# Mutating an antibody Fv against a Desulfuribacillus flagellar protein

The target was a flagellar protein from Desulfuribacillus, possibly just one domain of it. The site combined a largely hydrophobic helical surface with neighboring loops rich in glycine and charged residues.

Target sequence: MSYDICSICGRFYAKDGQSYCGECRDKDKKEFNKLRTLVKQRPGILAFEASNQTGIPINTIMRYVKERRIYIAGDGKDSGKIYFRDTLPEDSRKRRWTND

Starting Fv: VH: QVQLQQPGAELVKPGASVKLSCKASGYYTLLYGINWVKQRPGQGLEWIGNIFLLLGDTNYNERFKSKATLTVDTSSSTAYMQLSSLTSDDSAVYYCARADPTAGPLAYWGQGTLVTVSA VL: EIVMTQAAPSVPVTPGESVSISCRSSKSLLDSKGEADLYWFLQRPGQSPQLLIYRASNRVSGVPDRFSGSGSGTAFTLRISRVEAEDVGVYYCLQSLEDPKTFGAGTKLELK

Here is the predicted structure of the unmutated complex.
Amino acid sequence: MSYDICSICGRFYAKDGQSYCGECRDKDKKEFNKLRTLVKQRPGILAFEASNQTGIPINTIMRYVKERRIYIAGDGKDSGKIYFRDTLPEDSRKRRWTND
Amino acid sequence: QVQLQQPGAELVKPGASVKLSCKASGYYTLLYGINWVKQRPGQGLEWIGNIFLLLGDTNYNERFKSKATLTVDTSSSTAYMQLSSLTSDDSAVYYCARADPTAGPLAYWGQGTLVTVSA
Amino acid sequence: EIVMTQAAPSVPVTPGESVSISCRSSKSLLDSKGEADLYWFLQRPGQSPQLLIYRASNRVSGVPDRFSGSGSGTAFTLRISRVEAEDVGVYYCLQSLEDPKTFGAGTKLELK
């Protein structure tokens, strides 16, 4: 039997082509949906504020940025603000930090 | 508390390269960009470019695109700028500066590194 | 590229006087929210630049209230009331509306 290492918790799990174990996948789906709901209601919320309001660790939000599931805005007055693609203001689209 | 640590001075020969460091500390500094600024002796400030510490995304002032290369070591929260093919025109103080969501792109400054290009 | 102009390379001042330092941009600096993306810095001799004013008119915490910024669009002013000896140095404006970010050439505040 082949095993992978879960990129979230570091535990071994049976190889199924996914990056996370089943438990971490379920938890991540719930957390991401919670974050998605908040960011849709408050586009451009600071990543720190979103972490505080949702209870999602800031490192998890940073992982979502690395996975290209959310956008983090530029280096000026919008620095540290998070968006989904359909909630980006025009100015933020011109100054995105993500590489897409 | 945001701190940006830069070495004080670098003495280099014409034609060589130098790699300048900017070690950022402070809570979640990886979420923000590091900007680089050049100041020749007795002259004004020029923006070189910036880099996002988390992902390594870069933006360059076109005037510096062939001179400067920005990189990052995410694990140490250190931004780097390599200056290539050095000439006397490259003798300057080079600052790094970190953005802030309230105060803007150049809110916190390092002490600067004096680069002297001398035969 | 947005050009930032500080027309006066130096401004002589007597301690206790008030002075104004001007900065003009080649293009409006107003963002989509109507805020000007303009910043003022002081570089004292031998020091790194220090942010004084962000978004044209907002004083950074710890900066004395004798510093104030005003203006909108393309014309901006930094006012220093009751100038003190420690205020001498070079004042730069910066726009960050568009890359490349650009500075004015600087205005040196000198004691008469």
């Amino acid at each position: 039997m082949s095993y992978d290492i879960c990129s979230i918790c570091g535990r071994f799990y049976a190889k199924d082509g996914q990056s996370y174990c089943g438990e971490c996948r379920d938890k991540d789906k719930k957390e991401f949906n919670k974050l998605r709901t908040l960011v849709k209601q408050r586009p451009g919320i600071l990543a720190f504020e979103a972490s505080n309001q949702t209870g999602i660790p800031i490192n998890t939000i940073m992982r979502y940025v690395k996975e290209r599931r959310i956008y983090i805005a530029g280096d000026g007055k919008d620095s540290g603000k998070i968006y989904f693609r359909d909630t980006l203001p025009e100015d933020s689209r011109k100054r995105r930090w993500t590489n897409d | 508390q945001v701190q940006l640590q830069q070495p004080g001075a670098e003495l280099v020969k014409p034609g060589a390269s130098v790699k300048l460091s900017c070690k950022a500390s402070g809570y979640y500094t990886l979420l923000y960009g590091i900007n680089w600024v050049k100041q020749r002796p007795g002259q004004g400030l020029e923006w070189i470019g910036n880099i996002f510490l988390l992902l390594g995304d870069t933006n360059y002032n076109e005037r510096f695109k062939s001179k400067a290369t920005l990189t990052v070591d995410t694990s140490s929260s250190t931004a780097y700028m390599q200056l290539s093919s050095l000439t006397s025109d490259d003798s300057a103080v080079y600052y790094c500066a970190r953005a802030d969501p309230t105060a803007g792109p150049l809110a916190y400054w390092g002490q600067g590194t004096l680069v002297t290009v001398s035969a | 590229e947005i050009v930032m102009t500080q027309a006066a390379p130096s401004v002589p001042v007597t301690p206790g006087e008030s002075v104004s330092i001007s900065c003009r941009s080649s293009k409006s600096l107003l963002d989509s929210k109507g805020e000007a993306d303009l910043y003022w810095f002081l570089q004292r001799p031998g020091q790194s630049p220090q942010l004084l004013i962000y978004r044209a008119s907002n004083r950074v915490s710890g900066v004395p209230d004798r510093f104030s910024g005003s203006g909108s669009g393309t014309a901006f002013t930094l006012r220093i009331s009751r100038v003190e000896a420690e205020d001498v140095g070079v004042y730069y404006c910066l726009q960050s509306l568009e890359d490349p970010k650009t500075f004015g050439a600087g205005t040196k505040l000198e004691l008469k």

All structures and binding effects here came from computation, and none has been tested experimentally. Numbering is sequential along each chain and follows no antibody scheme.

## Heavy-chain Y27R and light-chain P100S

The predicted affinity of the Y27R/P100S mutant rose above that of the starting design. Heavy-chain Tyr27 had rested against target Phe48, whereas the arginine found no steady partner. Light-chain position 100 made no lasting contact before or after, so the contacts did not explain the gain. This mutant became the current lead.

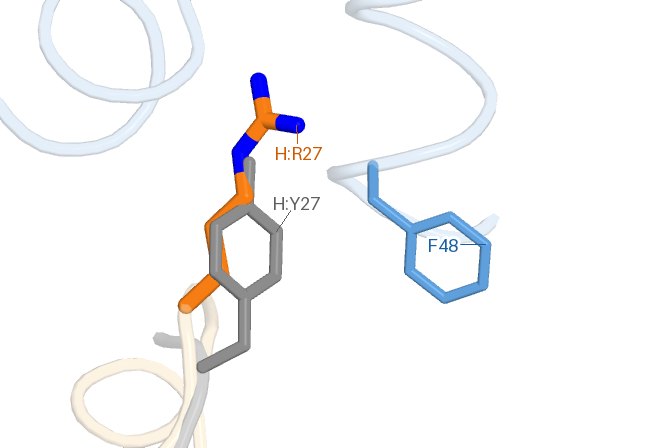
Heavy-chain Y27R near target Phe48, with the old side chain in gray, the new one in orange and target residues in blue. The close-ups each come from a single predicted structure, whose polar contacts are dashed; some don't hold up in repeat predictions, and the text doesn't count them.

## Heavy-chain F52N and light-chain S32P

The F52N/S32P mutant was expected to bind far less avidly than the current lead and was dropped. Heavy-chain Phe52 had lain against target Ile72 and Trp97, and light-chain Ser32 had hydrogen-bonded to target Asp91. The mutant could not be placed reliably. Losing either the hydrophobic ring or the hydroxyl might have been responsible.

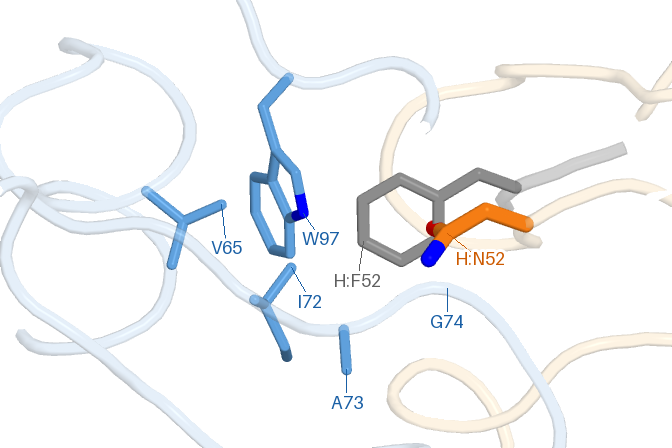
Heavy-chain F52N beside target Ile72 and Trp97.

## Heavy-chain L54H

Against the current lead, the computed outcome for L54H was a large loss. Heavy-chain Leu54 had nestled among target Met62, Val65 and Lys66, and histidine gave no dependable binding mode. Its flat, polar ring probably suited this greasy helical patch poorly. Leucine stayed.

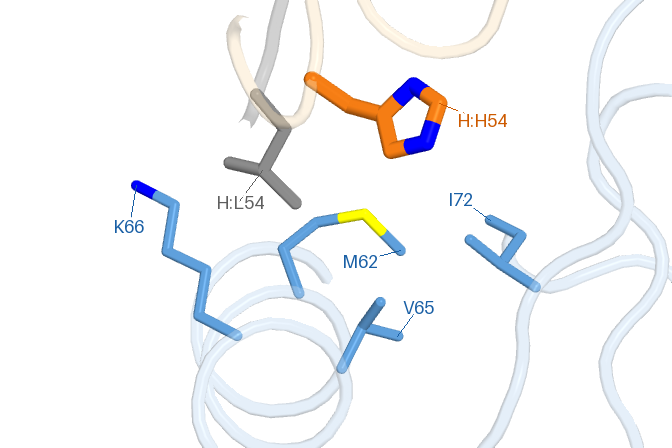
Heavy-chain L54H among target Met62, Val65 and Lys66.

## Heavy-chain D57N and light-chain S32Q

Predicted binding was impaired in the D57N/S32Q mutant, which was set aside. Heavy-chain Asp57 had touched target Trp97, Thr98 and Asn99 and hydrogen-bonded to the Thr98 backbone, while light-chain Ser32 had bonded to target Asp91. The new placement was uncertain. Amides can still hydrogen-bond, so the lost charge or glutamine's extra length may have mattered.

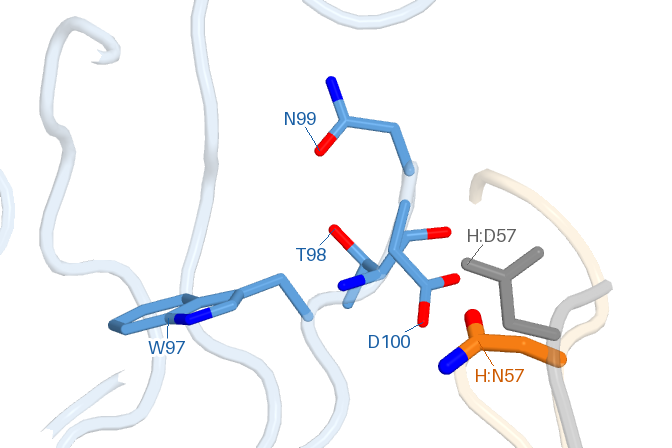
Heavy-chain D57N beside target Trp97, Thr98 and Asn99.

## Light-chain D31S

In the D31S mutant, the modeled hold on the target was much weaker. Light-chain Asp31 had formed a salt bridge with target Lys77, which short, neutral serine could not reproduce. No credible complex emerged, suggesting that this charge pair anchored the light chain. Aspartate was retained.

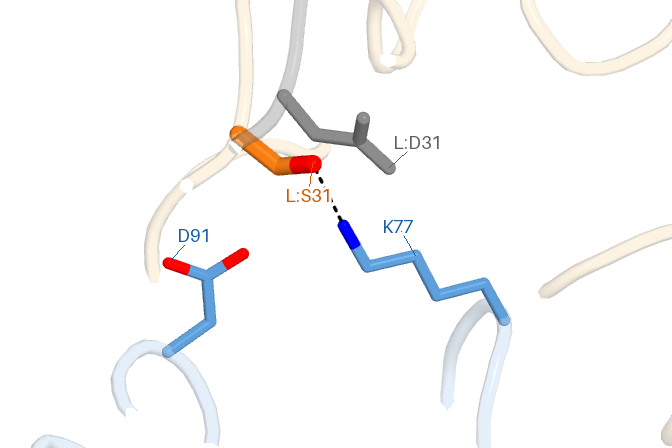
Light-chain D31S near target Lys77 and Asp91.

## Heavy-chain L30V and D57Y

The L30V/D57Y mutant's predicted affinity sank far below the current lead's, and it was discarded. Its position on the target was unresolved. Valine may have fallen short of target Met62, which heavy-chain Leu30 had reached, or tyrosine may have crowded the target loop around Thr98, where heavy-chain Asp57 had bonded.

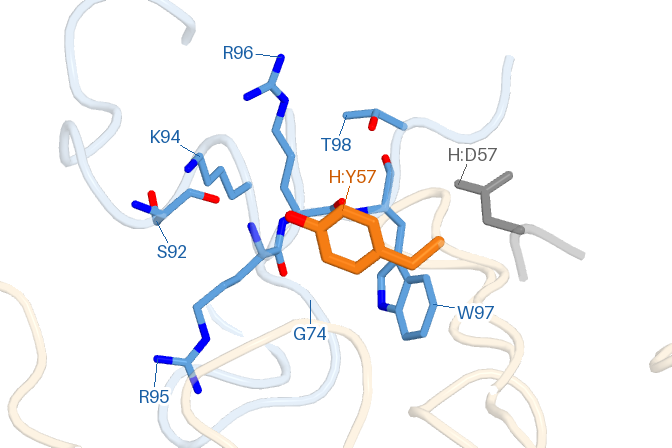
Heavy-chain D57Y, overlaid on the earlier design's pose, near target Arg96, Trp97 and Thr98.

## Heavy-chain F52E and light-chain S96T

The F52E/S96T mutant was expected to bind much less tightly than the current lead and was not kept. Light-chain Ser96 had only grazed target Arg95, whereas heavy-chain Phe52 had met target Ile72 and Trp97. A carboxylate among those nonpolar groups seemed the likelier problem, although no trustworthy structure emerged and neither mutation was tried alone.

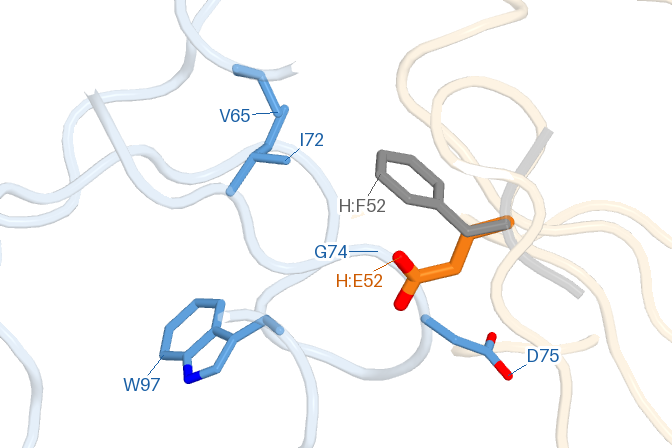
Heavy-chain F52E near target Ile72, Asp75 and Trp97.

## Heavy-chain G33D and D57N

For G33D/D57N, the computed result was a heavy loss, with no reliable placement, and the current lead stood. Heavy-chain Gly33 had skimmed target Asp75 and Trp97, so an aspartate there risked crowding and charge repulsion. The accompanying removal of heavy-chain Asp57's charge beside target Thr98 could also have contributed.

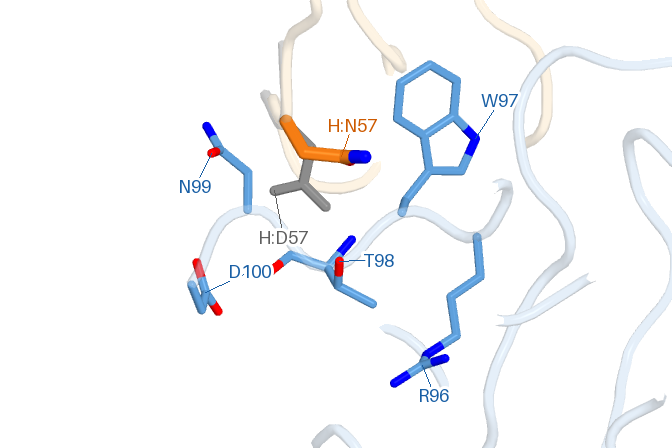
Heavy-chain D57N, overlaid on the earlier design's pose, near target Trp97, Thr98 and Asn99.

## Heavy-chain L30W and Y32T

Modeled binding was severely impaired in the L30W/Y32T mutant, which was rejected. Heavy-chain Leu30 had touched target Met62, and heavy-chain Tyr32 had covered target Ser79 and Gly80. The mutant's arrangement remained uncertain. Tryptophan may have been too bulky for the helix, or threonine too small to cover the loop.

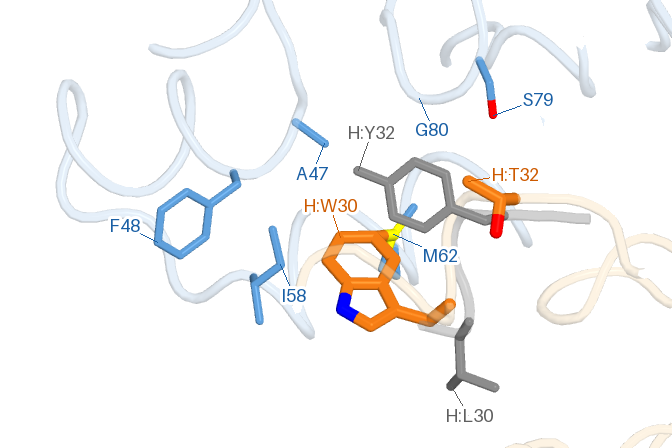
Heavy-chain L30W and Y32T near target Met62, Ser79 and Gly80.

## Heavy-chain F52Y and P101Y

The F52Y/P101Y mutant's predicted grip was far weaker, and neither mutation advanced. No convincing complex was obtained. One mutation added a hydroxyl to the ring that had faced target Ile72 and Trp97. The other replaced compact, rigid heavy-chain Pro101 against target Leu46 and might have reshaped CDR-H3.

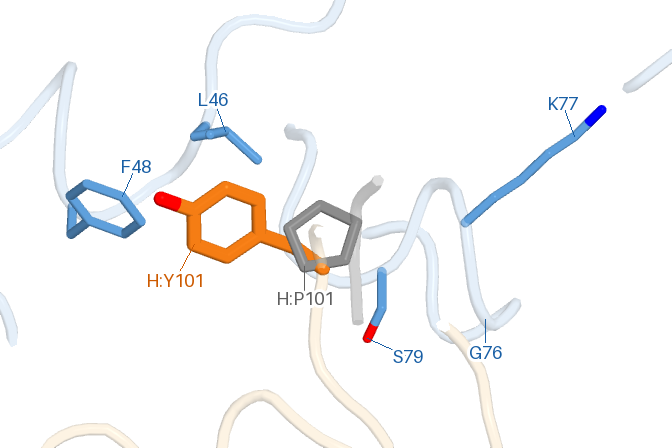
Heavy-chain P101Y near target Leu46 and Phe48.

## Heavy-chain Y28R and P105L

The Y28R/P105L mutant's predicted affinity stayed about level with the current lead's. Heavy-chain Arg28 kept tyrosine's contact with target Phe48 but not Ile58. Heavy-chain Leu105 brushed target Asp75, as proline had, and also Gly76. Elsewhere, heavy-chain Asp57 lost its bond to target Thr98, while light-chain Lys33 no longer sat near the like-charged target Lys81. These effects may have canceled, and the lead was unchanged.

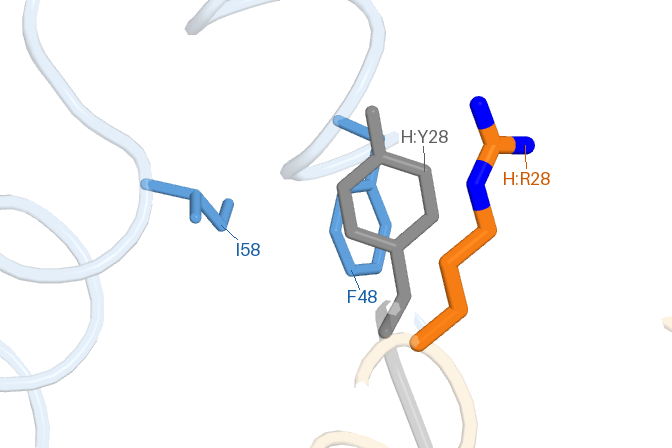
Heavy-chain Y28R beside target Phe48 and Ile58.

## Heavy-chain L31F

The L31F mutant was expected to bind more avidly than the current lead. Heavy-chain Leu31 had contacted target Ile58, Met62 and Ile72. Phenylalanine kept these partners and also reached Ala47 and Ile61, probably filling the hydrophobic pocket more completely. It became the new lead.

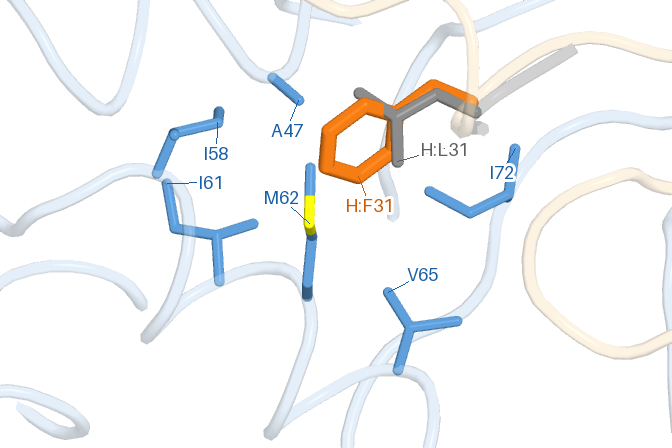
Heavy-chain L31F among target Ala47, Ile58, Ile61, Met62 and Ile72.

## Heavy-chain Y28Q and F52L

Relative to the current lead, Y28Q/F52L brought a computed gain, and both mutations were carried forward. Heavy-chain Gln28 kept target Phe48 but released Ile58, and heavy-chain Leu52 kept target Trp97 but released Ile72. Heavy-chain Phe31 also lost target Ile61.

However, heavy-chain Arg27 gained a hydrogen bond to target Asn59, and the light-chain Ser32 backbone gained one to target Asp91. The smaller side chains may have let the Fv resettle, though neither could be credited separately.

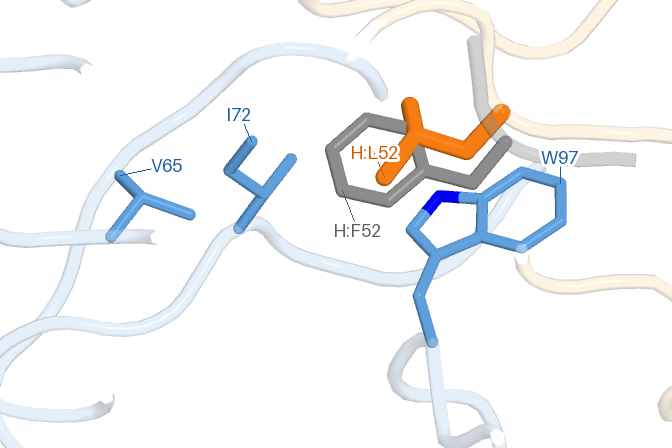
Heavy-chain F52L near target Val65, Ile72 and Trp97.

## Light-chain S32R and E35Q

Predicted binding deteriorated sharply in the S32R/E35Q mutant, which was abandoned. Light-chain Ser32 had bonded to target Asp91 through its backbone, and light-chain Glu35 had lightly touched target Lys77. Although arginine might seem to suit Asp91, no dependable complex formed in the model. Its bulk, or the more positive charge near Lys77, may have interfered.

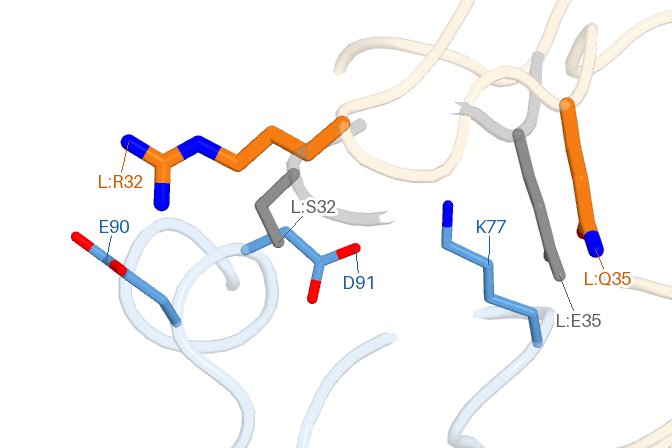
Light-chain S32R and E35Q near target Lys77, Glu90 and Asp91.

## Heavy-chain F31G and G104A

In the F31G/G104A mutant, the computed hold was much weaker, so the current lead remained. Glycine removed the ring that had sat among target Ala47, Ile58, Met62 and Ile72, and the placement became unreliable. An emptied pocket was the likely cause, although alanine could also have crowded target Gly76 and Lys77, which heavy-chain Gly104 had grazed.

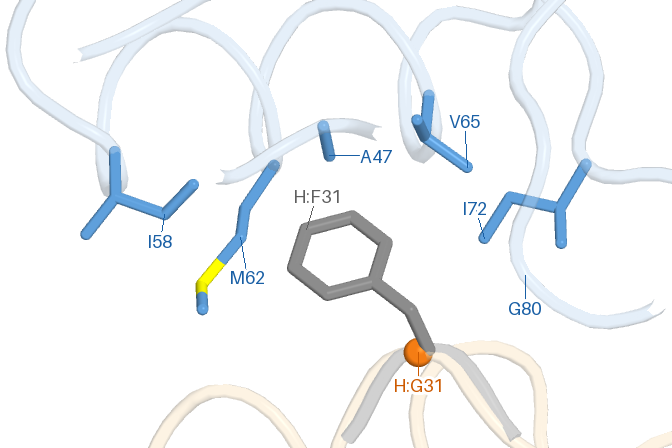
Heavy-chain F31G, overlaid on the earlier design's pose, among target Ala47, Ile58, Met62 and Ile72.

## Heavy-chain Y32F and G33S

The Y32F/G33S mutant's predicted affinity climbed above the current lead's, and it took over. Heavy-chain Phe32 covered target Ser79 and Gly80 as tyrosine had. Heavy-chain Ser33 traded glycine's glancing contacts with target Asp75 and Trp97 for a seat against Gly74, including a backbone-to-backbone hydrogen bond.

Heavy-chain Phe31 regained target Ile61, Leu52 reached target Ile72 and Leu55 reached target Thr98, while heavy-chain Asn50, Leu52 and Asp57 all left target Trp97. Together, the mutations apparently fitted the glycine-rich loop more closely.

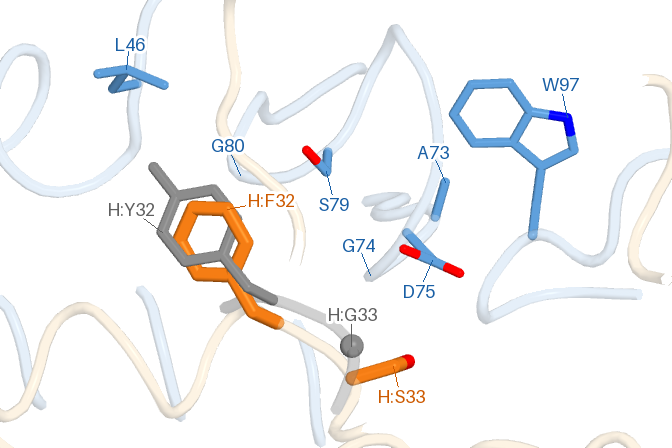
Heavy-chain Y32F and G33S beside target Gly74, Asp75, Ser79 and Gly80.

## Heavy-chain L55Y and N59Y

The L55Y/N59Y mutant was expected to bind far less avidly than the current lead and was dropped. Heavy-chain Tyr55 kept leucine's contacts with target Val65 and Lys66 but lost Thr98. Heavy-chain Tyr59 hydrogen-bonded to target Arg96, as asparagine had. Heavy-chain Leu52 lost target Ile72, and heavy-chain Asp57 lost a salt bridge to target Arg68, suggesting that the added bulk displaced CDR-H2.

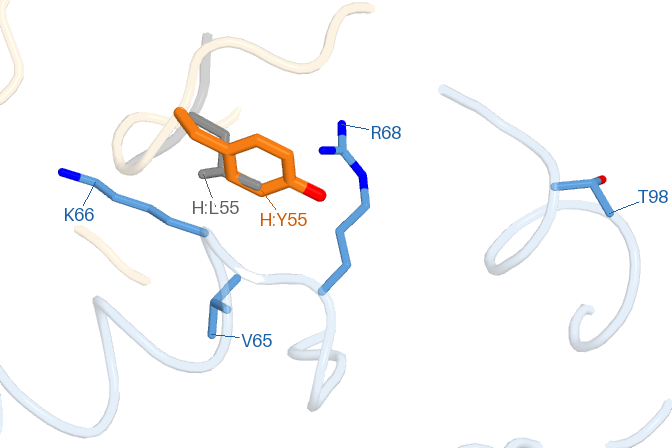
Heavy-chain L55Y near target Val65, Lys66, Arg68 and Thr98.

## Heavy-chain A99T

Compared with the current lead, the modeled outcome for A99T was a loss, and alanine stayed. Threonine kept alanine's contact with target Asp75 and added a hydrogen bond. However, heavy-chain Phe31 exchanged target Ile61 for Phe48, heavy-chain Asp57 lost its bridge to target Arg68, and heavy-chain Pro105 left target Gly76. The branched side chain probably shifted the interface at a cost the new bond could not repay.

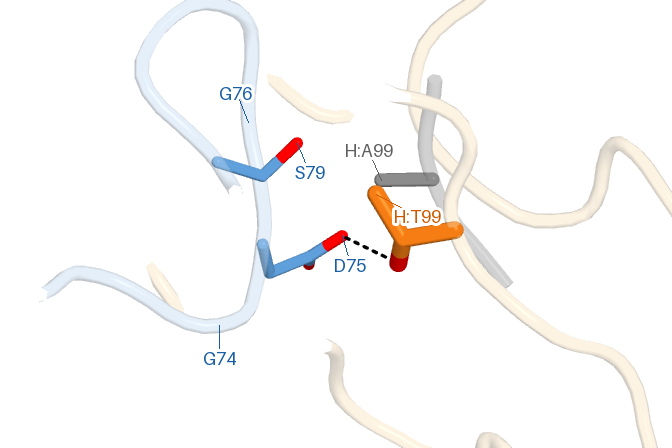
Heavy-chain A99T near target Gly74, Asp75 and Gly76.

## The final design

The best design was the Y32F/G33S lead, carrying heavy-chain Y27R, Y28Q, L31F, Y32F, G33S and F52L plus light-chain P100S. Its interface was modeled confidently, and it was predicted to bind far better than the starting Fv.

Final Fv: VH: QVQLQQPGAELVKPGASVKLSCKASGRQTLFFSINWVKQRPGQGLEWIGNILLLLGDTNYNERFKSKATLTVDTSSSTAYMQLSSLTSDDSAVYYCARADPTAGPLAYWGQGTLVTVSA VL: EIVMTQAAPSVPVTPGESVSISCRSSKSLLDSKGEADLYWFLQRPGQSPQLLIYRASNRVSGVPDRFSGSGSGTAFTLRISRVEAEDVGVYYCLQSLEDSKTFGAGTKLELK

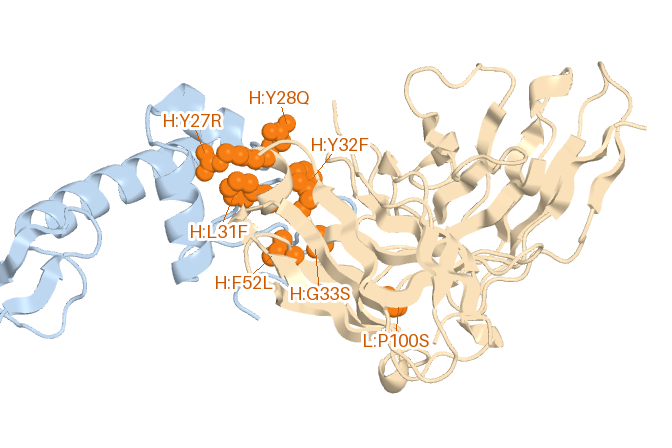
The final complex, with the target in pale blue, the binder in pale orange and side chains that differ from the start as orange spheres.

## What the predictions favored

On the helical surface, the predictions favored phenylalanine at heavy-chain 31, in the pocket lined by target Ala47, Ile58, Ile61, Met62 and Ile72. Leucines at heavy-chain 30, 52, 54 and 55 extended this nonpolar face. At its edge, heavy-chain Arg27 and Gln28 met target Asn59 and Phe48, respectively.

Along the glycine-rich loop, the preferred design placed an aromatic ring at heavy-chain 32 over target Ser79 and Gly80, with small residues at heavy-chain 33 and 99 against target Gly74 and Asp75. Complementary charges surrounded this core: light-chain Asp31, Asp37 and Lys101 paired with target Lys77, Arg95 and Asp75, respectively, and heavy-chain Asp57 with target Arg68.

Single mutations argued against histidine at heavy-chain 54, threonine at heavy-chain 99 and loss of the light-chain Asp31 charge. Paired mutations cautioned, less conclusively, against replacing light-chain Ser32 or heavy-chain Leu30 and Asp57, putting polar groups at heavy-chain 52, or crowding CDR-H2 with tyrosines.